# A minibinder against a hexapeptide-repeat transferase

The starting design was an 80-residue minibinder against a hexapeptide-repeat transferase from Bacillota, possibly one domain of it. All structures and outcomes here are model predictions, untested by experiment.

Target sequence: MIHPYNITINSQVIAGKNLTLLKGCTIGNIKGDNGGAPIIGNDVYIGLNSTVIGNIKIGNDVLIAANSFVNFDVPDHSIVIGNPGVVHRKDRATELYITNRIK

Starting binder: SDPNEEPIEKLKIKLANRDKTRPRTGYIRLGDADVTEVTVAPDSEKNAVITYPTPVIADDETPLQLDLGGLLPASDIEFQ

Structure prediction before any mutation:
């Protein structure tokens, strides 16, 4: 039996190295005059069923916890938790979550 | 769901290279499988195909990892 991951990535998304996606997450665009899709840095982990949308920038080394909603810019070295998301600064935020990097 | 689905499922991700002059190479990995490498010619699109053992057991901890090297998804990607 085959289960899809149900991961949606809008075609305008730009992402750096080691973008790591758990099932059910969405990286989407927002339409309109100030619309667009996210620009994502290196070493970003997007947890289960989380949503990242809009004309926003996600920095490097960012952990987005499960079931989170992000429609705002996130600085480097951050953990984002909740819906709506709340940013917490943390050095090496993703080191325990992105453990088998693509070389 | 179909417990006896015989064709090996393939994950296809269409990737576009919008650079007019340079090829670009991306890398994709599902869980602990081998890394899939795809190189896309300038101003072109190509499917990255990931073949995985069947049945595939999706779980909360099996990540999809991407290093797209400047490649863009050519359309919305929805894994089924």
């Amino acid at each position: 039996m085959i289960h899809p991951y149900n991961i949606t990535i809008n075609s305008q998304v730009i992402a750096g190295k080691n973008l790591t996606l758990l099932k059910g997450c969405t990286i989407g665009n927002i339409k309109g005059d100030n619309g667009g899709a996210p620009i994502i840095g290196n070493d970003v982990y997007i947890g289960l069923n989380s949503t990242v949308i809009g004309n926003i920038k996600i920095g490097n080394d960012v952990l987005i916890a499960a079931n989170s909603f992000v429609n705002f810019d996130v600085p480097d070295h951050s953990i984002v938790i909740g819906n709506p998301g709340v940013v917490h600064r943390k050095d090496r935020a993703t080191e325990l979550y992105i453990t088998n990097r693509i070389k | 769901s179909d417990p006896n689905e015989e064709p090996i499922e393939k994950l296809k991700i269409k990737l576009a290279n919008r650079d007019k002059t340079r090829p670009r190479t991306g890398y994709i990995r599902l869980g602990d499988a081998d890394v899939t490498e795809v190189t896309v010619a300038p101003d072109s699109e190509k499917n990255a195909v990931i073949t995985y053992p069947t049945p595939v057991i999706a779980d909360d901890e099996t990540p999809l990892q991407l290093d797209l090297g400047g490649l863009l998804p050519a359309s919305d990607i929805e894994f089924q």

Binder Leu64 and Leu66 formed backbone hydrogen bonds along target Asn18 to Leu21. Leu30, Ala58, Thr62 and Phe79 surrounded target Tyr5, while Tyr27, Arg29, Val35, Gln65 and Asp67 met target Ile102. Each design was compared with the baseline, the best design up to that point. Residues belong to the binder unless labelled as the target's.

## Arg29Ala, Leu30Val and Gln65Met

Arg29 and Gln65 had hydrogen-bonded to the backbone of target Asn100, and Leu30 had touched target Tyr5. With these changes applied, predicted binding stayed flat. Ala29 and Val30 made no lasting contact and Met65 only rested against target Asn100, so those hydrogen bonds seemed dispensable.

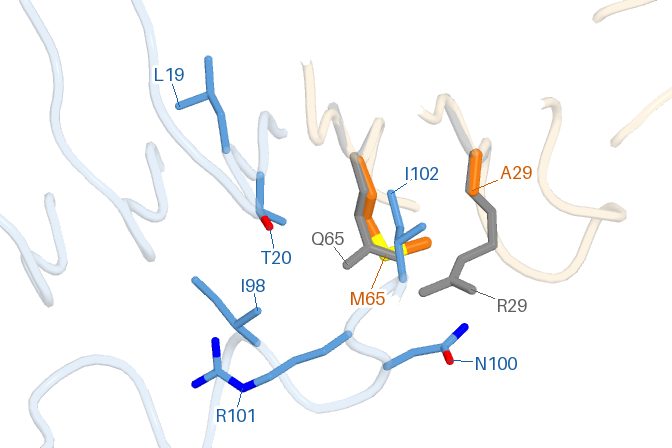
Gln65Met and Arg29Ala near target Asn100 and Ile102, with old side chains gray, new ones orange and target residues blue. Dashes in these pictures mark polar contacts in a single prediction; the text goes by what most predictions agree on, which may be fewer bonds.

## Arg29Asn, Leu66Pro and Pro73Asn

Arg29 had contacted target Asn100 and Ile102, Leu66 had paired with target Asn18 and Leu19, and Pro73 had touched target Ser11. This variant was a far weaker predicted binder, with no reliable placement. Proline lacks a backbone NH and plausibly broke the strand pairing, though it was not tried alone.

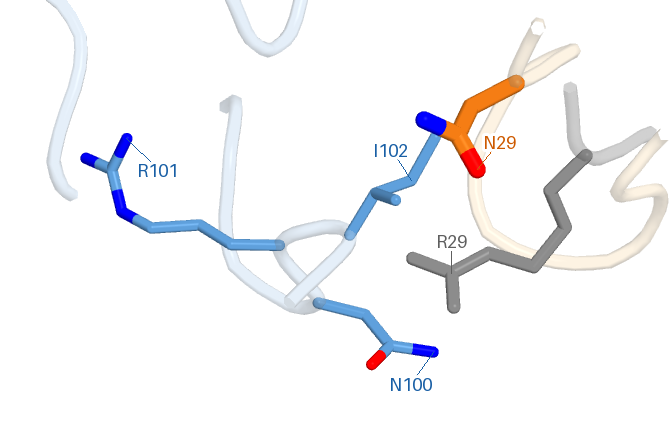
Arg29Asn, overlaid on the baseline pose, near target Asn100 and Ile102.

## Leu30Phe

Leu30, on the second strand, had rested against target Tyr5. The resulting binder was predicted to be far tighter and became the baseline. Phe30 kept that contact, and Ile8 now reached target His3 and Tyr5. The larger aromatic ring probably fitted the tyrosine better, outweighing lost contacts at Arg29 and Pro63.

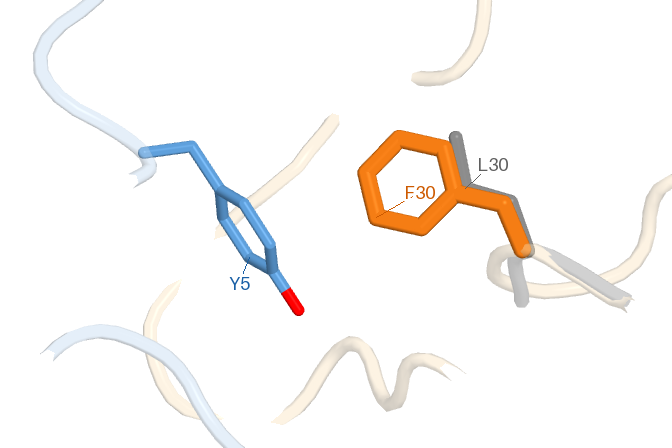
Leu30Phe beside target Tyr5.

## Asp59Ile

Loop residue Asp59 had only grazed target Tyr5 and Lys23. The change likely made binding neither tighter nor looser. Ile59 merely brushed the tyrosine, apparently too peripheral for its hydrophobicity to matter.

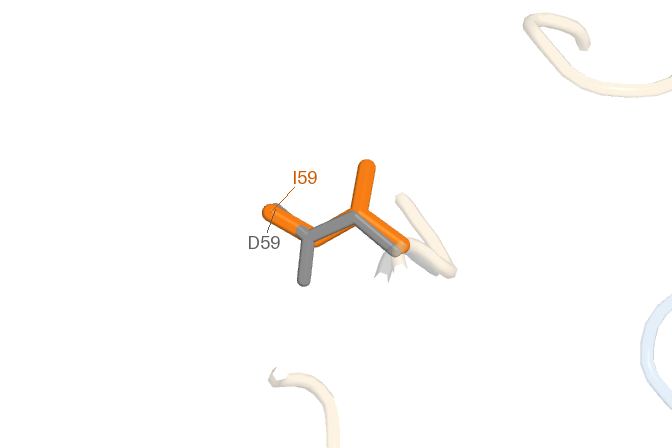
Asp59Ile, with no target residue close enough to draw.

## Ile8Leu, Pro63His and Phe79Pro

Ile8 had touched target His3 and Tyr5, Pro63 had skimmed target Tyr5 and Thr20 to Leu22, and Phe79 had lain against target Tyr5 and Ile7. The predicted outcome was a large loss. His63 met target Thr20, Leu22 and Tyr45, but Leu8 and Pro79 disengaged. Reduced cover around target Tyr5 was a plausible cause.

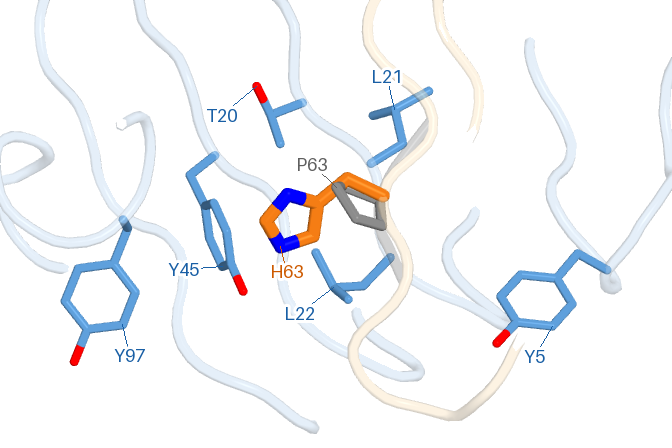
Pro63His near target Thr20, Leu22 and Tyr45.

## Glu6Asp

Glu6, on the first strand, had faintly contacted target His3. The predicted effect on binding was a wash. Asp6 hydrogen-bonded to that histidine through its backbone, an edge contact that seemed to add little.

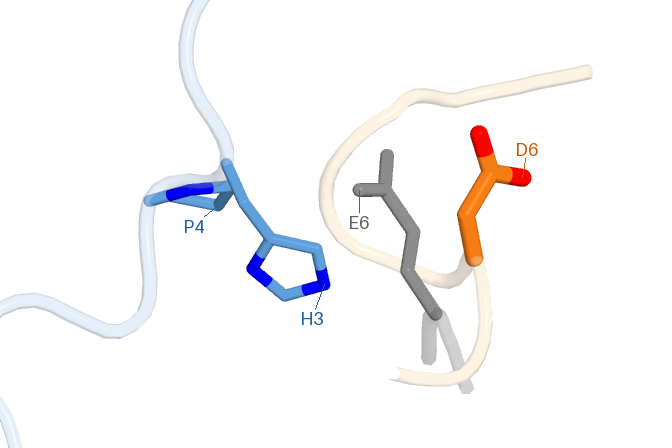
Glu6Asp near target His3 and Pro4.

## Gln65Arg

Gln65 had touched target Thr20 and bonded to the backbone of target Asn100. With arginine there, modelled binding held level. Arg65 added hydrogen bonds to target Thr20 and Thr99 and contacts with target Asn18, Ile98 and Ile102, while Leu66 lost its packing on target Leu19. Desolvating the charge may have offset the gains.

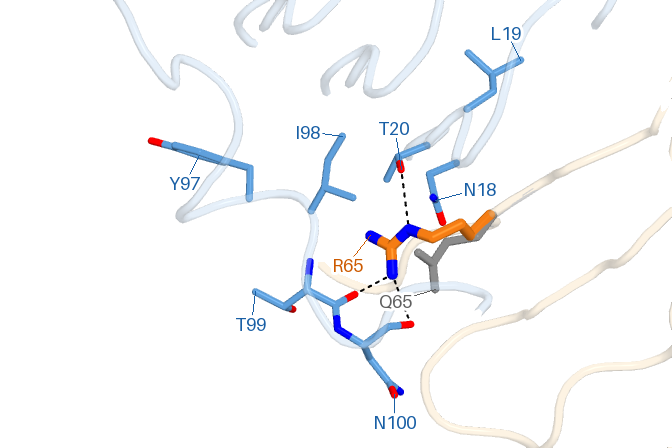
Gln65Arg among target Asn18, Thr20 and Ile98 to Asn100.

## Glu6Gln, Phe30Tyr and Leu66Val

Glu6 had grazed target His3, Phe30 had met target Tyr5, and Leu66 had paired with target Asn18 and Leu19. The variant was computed to be equally effective. Gln6 hydrogen-bonded to the histidine, Tyr30 eased away from the tyrosine, and Val66 preserved both pairing and packing, as suits a hydrophobic strand former.

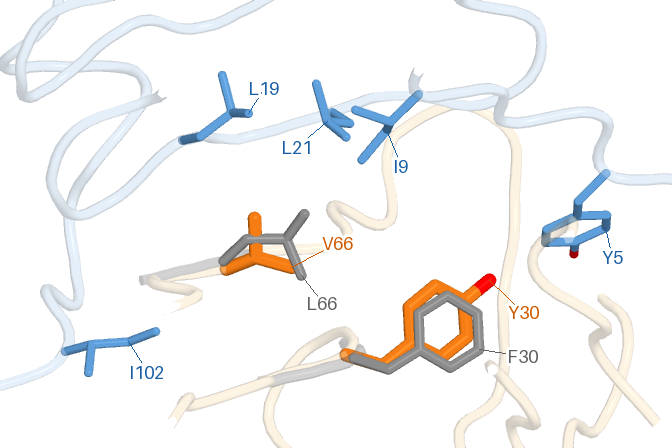
Leu66Val and Phe30Tyr near target Leu19 and Tyr5.

## Ile8Val, Phe30Leu and Asp67Glu

Ile8 and Phe30 had both touched target Tyr5, and Asp67 had lain against target Lys17. The resulting binder was predicted to be much looser. Val8 lost contact, while Leu30 and Glu67 kept their partners. Undoing the earlier phenylalanine gain was the likeliest explanation, although the other changes could have contributed.

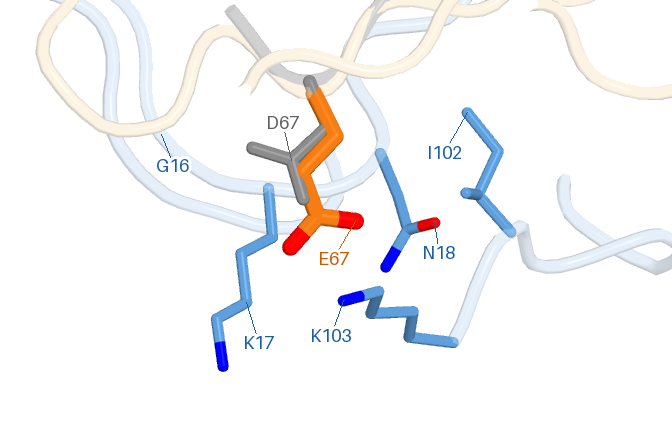
Asp67Glu near target Lys17 and Asn18.

## Gly26Phe

Gly26, on the second strand, had made no persistent target contact. The change likely made binding far looser, and no dependable pose emerged. The binder's own fold may have needed glycine's small size or backbone freedom there.

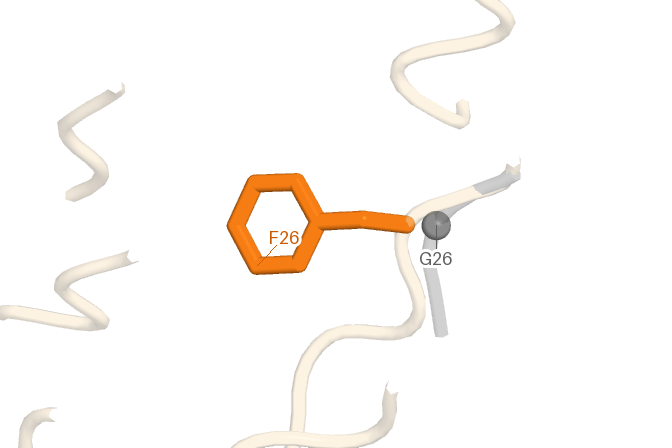
Gly26Phe, with no target residue within drawing range.

## Leu72Asp

Loop residue Leu72 had lightly brushed target Ser11, Val13 and Ile14. The predicted outcome was a wash. Asp72 only grazed the serine, suggesting a position exposed enough to accept a charge.

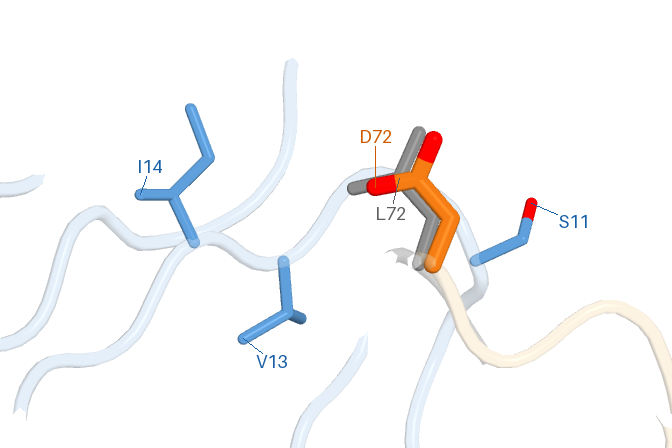
Leu72Asp near target Ser11, Val13 and Ile14.

## Ile8Tyr, Val35Met and Pro63Ala

Ile8 had met target His3 and Tyr5, Val35 had touched target Ile102, and Pro63 had skimmed target Tyr5 and Thr20 to Leu22. The modelled verdict was no real difference. Tyr8 packed against target Tyr5 and bonded to its backbone, Met35 retained target Ile102, and Ala63 touched target Leu22. The hydrophobic patches seemingly stayed adequately covered.

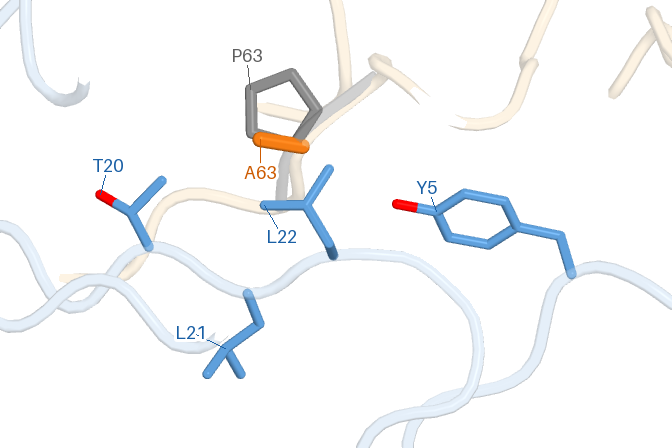
Pro63Ala near target Thr20 to Leu22.

## Asp60Ser, Pro73Met and Ile77His

Asp60 had formed a salt bridge with target Lys23 and touched target Leu48. Pro73 and Ile77 had both met target Ile9. With these changes, predicted binding fell sharply. Met73 kept its contacts, but Ser60 lost the salt bridge, His77 traded packing for backbone bonding, and Phe79 left target Tyr5. Any of these losses could have mattered.

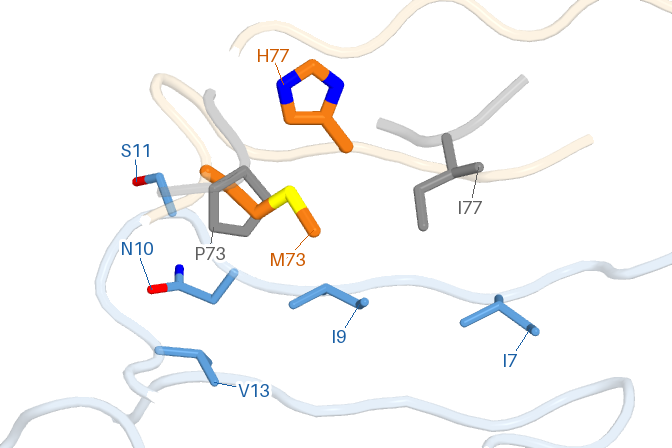
Pro73Met and Ile77His near target Ile9 and Ser11.

## Glu6Val, Asp19Asn and Pro73Leu

Glu6 had grazed target His3, Asp19 had no regular partner, and Pro73 had touched target Ile9 and Ser11. This variant was a stronger predicted binder and became the baseline. Leu73 reached target Ile14, Gly70 paired with the backbone of target Ala15, and Ser75 met target Ser11, while Ile8 let go. Val6 and Asn19 stayed off the target. Replacing the rigid proline may have let the segment settle, but no design isolated that change.

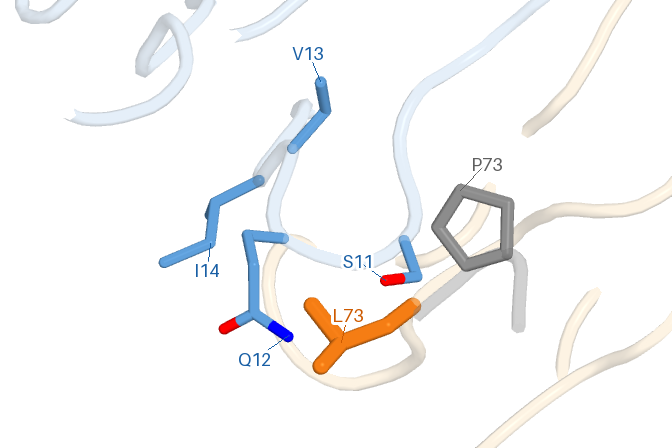
Pro73Leu near target Ser11 to Ile14, with the old binder overlaid on the new pose.

## Leu68Ile

Loop residue Leu68 had skimmed target Ala15 and Gly16. The resulting binder was predicted to be as tight as the baseline. Ile68 sat against the alanine, which probably offered too little surface to matter.

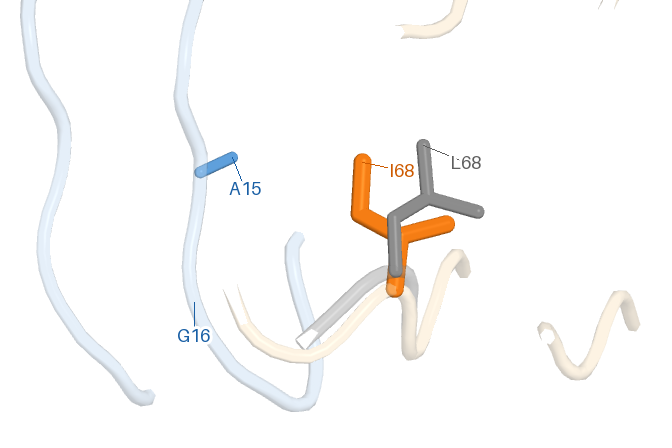
Leu68Ile beside target Ala15 and Gly16.

## Val6Glu, Gln65Thr and Leu66Thr

Val6 had been free of the target, Gln65 had engaged target Asn100 and Ile102, and Leu66 had paired and packed with target Leu19. Together the changes likely made binding much looser, leaving no trustworthy pose. Since valine had been tolerated at 66, the similarly shaped but polar threonine was one suspect, though its effect could not be separated.

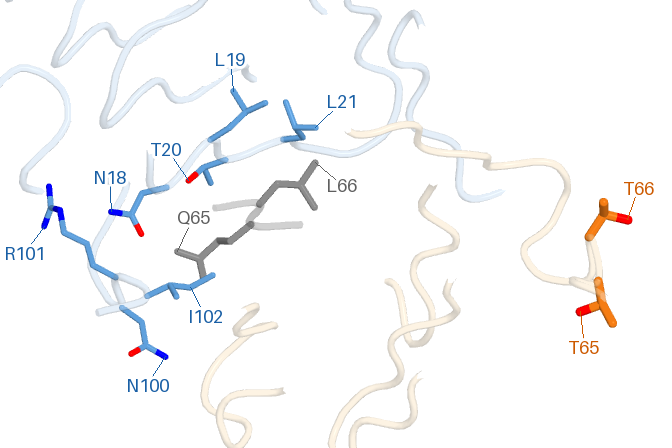
Gln65Thr and Leu66Thr, overlaid on the baseline pose, near target Leu19 and Asn100.

## Phe30Leu, Asp60Ile and Phe79Tyr

Both phenylalanines had touched target Tyr5, and Asp60 had paired with target Lys23. The computed outcome was a heavy loss. Leu30 still met the tyrosine, Ile60 kept only target Leu48, and Tyr79 shifted from target Ile7 toward target His3 and Pro4. The Gly70 pairing also vanished. The smaller residue at 30 and the missing salt bridge both echoed earlier losses.

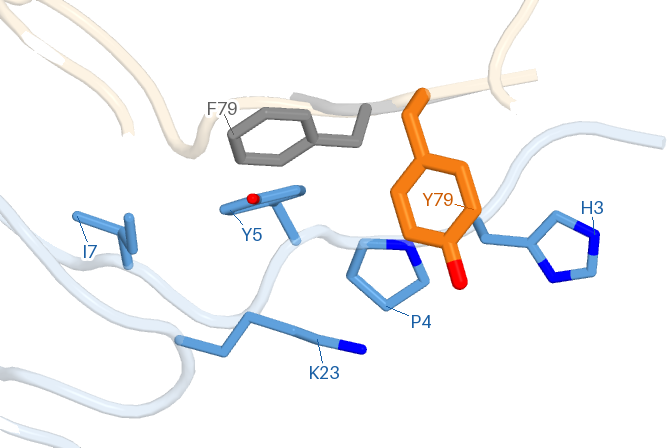
Phe79Tyr near target His3 to Tyr5 and Ile7.

## Ala58Gln, Leu73Val and Ala74Leu

Ala58 had touched target Tyr5, Leu73 had met target Ile14, and Ala74 had grazed target Ile9 to Ser11. The predicted effect was a probable wash. Gln58 bonded to target Asn6, Val73 touched target Gln12, and Leu74 engaged target Ile9 and Val13. These gains perhaps balanced the contacts that Phe30 and Thr62 lost with target Tyr5.

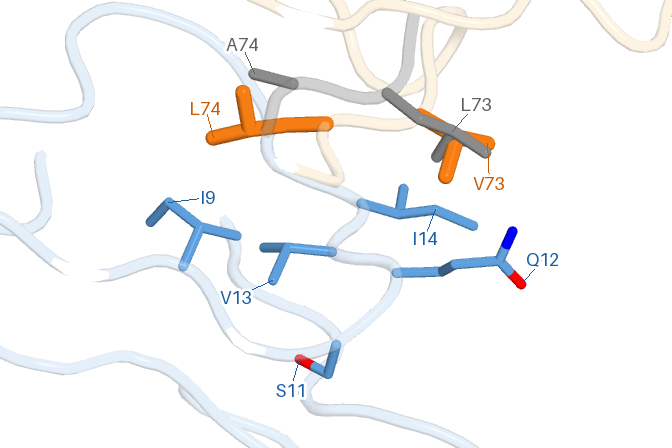
Ala74Leu and Leu73Val near target Ile9, Gln12 and Val13.

## Phe30Asp, Leu64Phe and Asp67Glu

Phe30 had met target Tyr5, Leu64 had touched target Ile7 and paired with target Leu21, and Asp67 had contacted target Lys17 and Ile102. With these changes, predicted binding dropped steeply and the placement became unreliable. A charge in the aromatic patch or crowding at 64 could explain this, and Glu67 had also featured in an earlier loss.

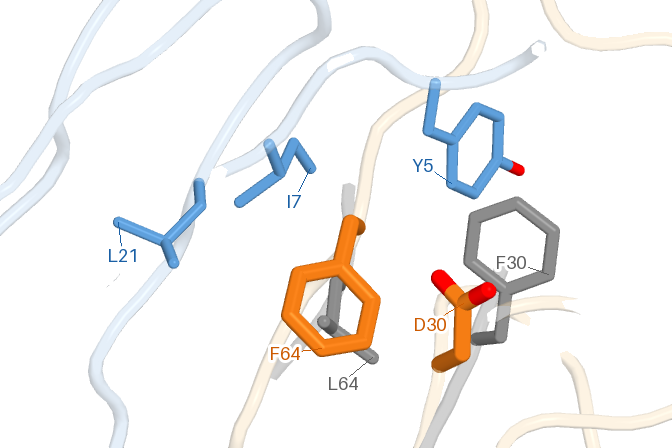
Leu64Phe and Phe30Asp near target Tyr5, Ile7 and Leu21.

## The final design

The best design carried Leu30Phe together with Glu6Val, Asp19Asn and Pro73Leu. It was predicted to bind far better than the start, with a confidently modelled interface.

Final binder: SDPNEVPIEKLKIKLANRNKTRPRTGYIRFGDADVTEVTVAPDSEKNAVITYPTPVIADDETPLQLDLGGLLLASDIEFQ

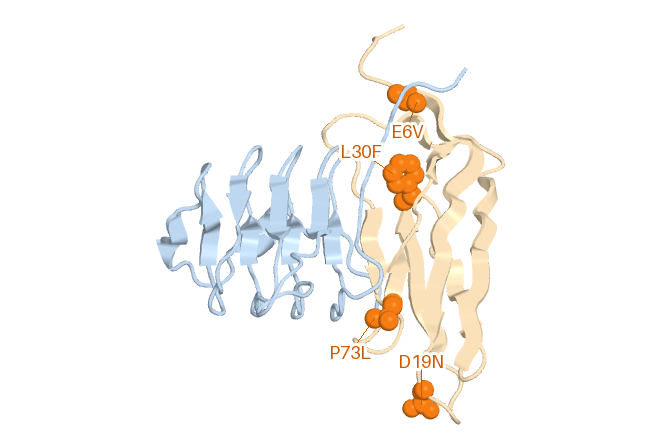
The final complex, with the target pale blue, the binder pale orange and the changed side chains as orange spheres.

## What this target wants

The predictions favored hydrophobic cover around target Tyr5 and Ile7. Phenylalanine at 30 was the only gain traced to a single change, and it worked alongside Leu64 and Phe79. They also favored intact backbone pairing with target Asn18 to Leu21, with leucine at 64 and leucine or valine at 66. Less certain, because they were only changed in groups, were Asp60 opposite target Lys23, Ile77 against target Ile9, and Leu73 against target Ile14.

Positions 6, 59, 68 and 72 tolerated the single changes tried, and extra hydrogen bonds from 65 brought no predicted benefit. The predictions argued against bulk at Gly26. With less certainty, they disfavored leucine or aspartate at 30, proline or threonine at 66, phenylalanine at 64, glutamate at 67, and replacing Asp60 or Phe79.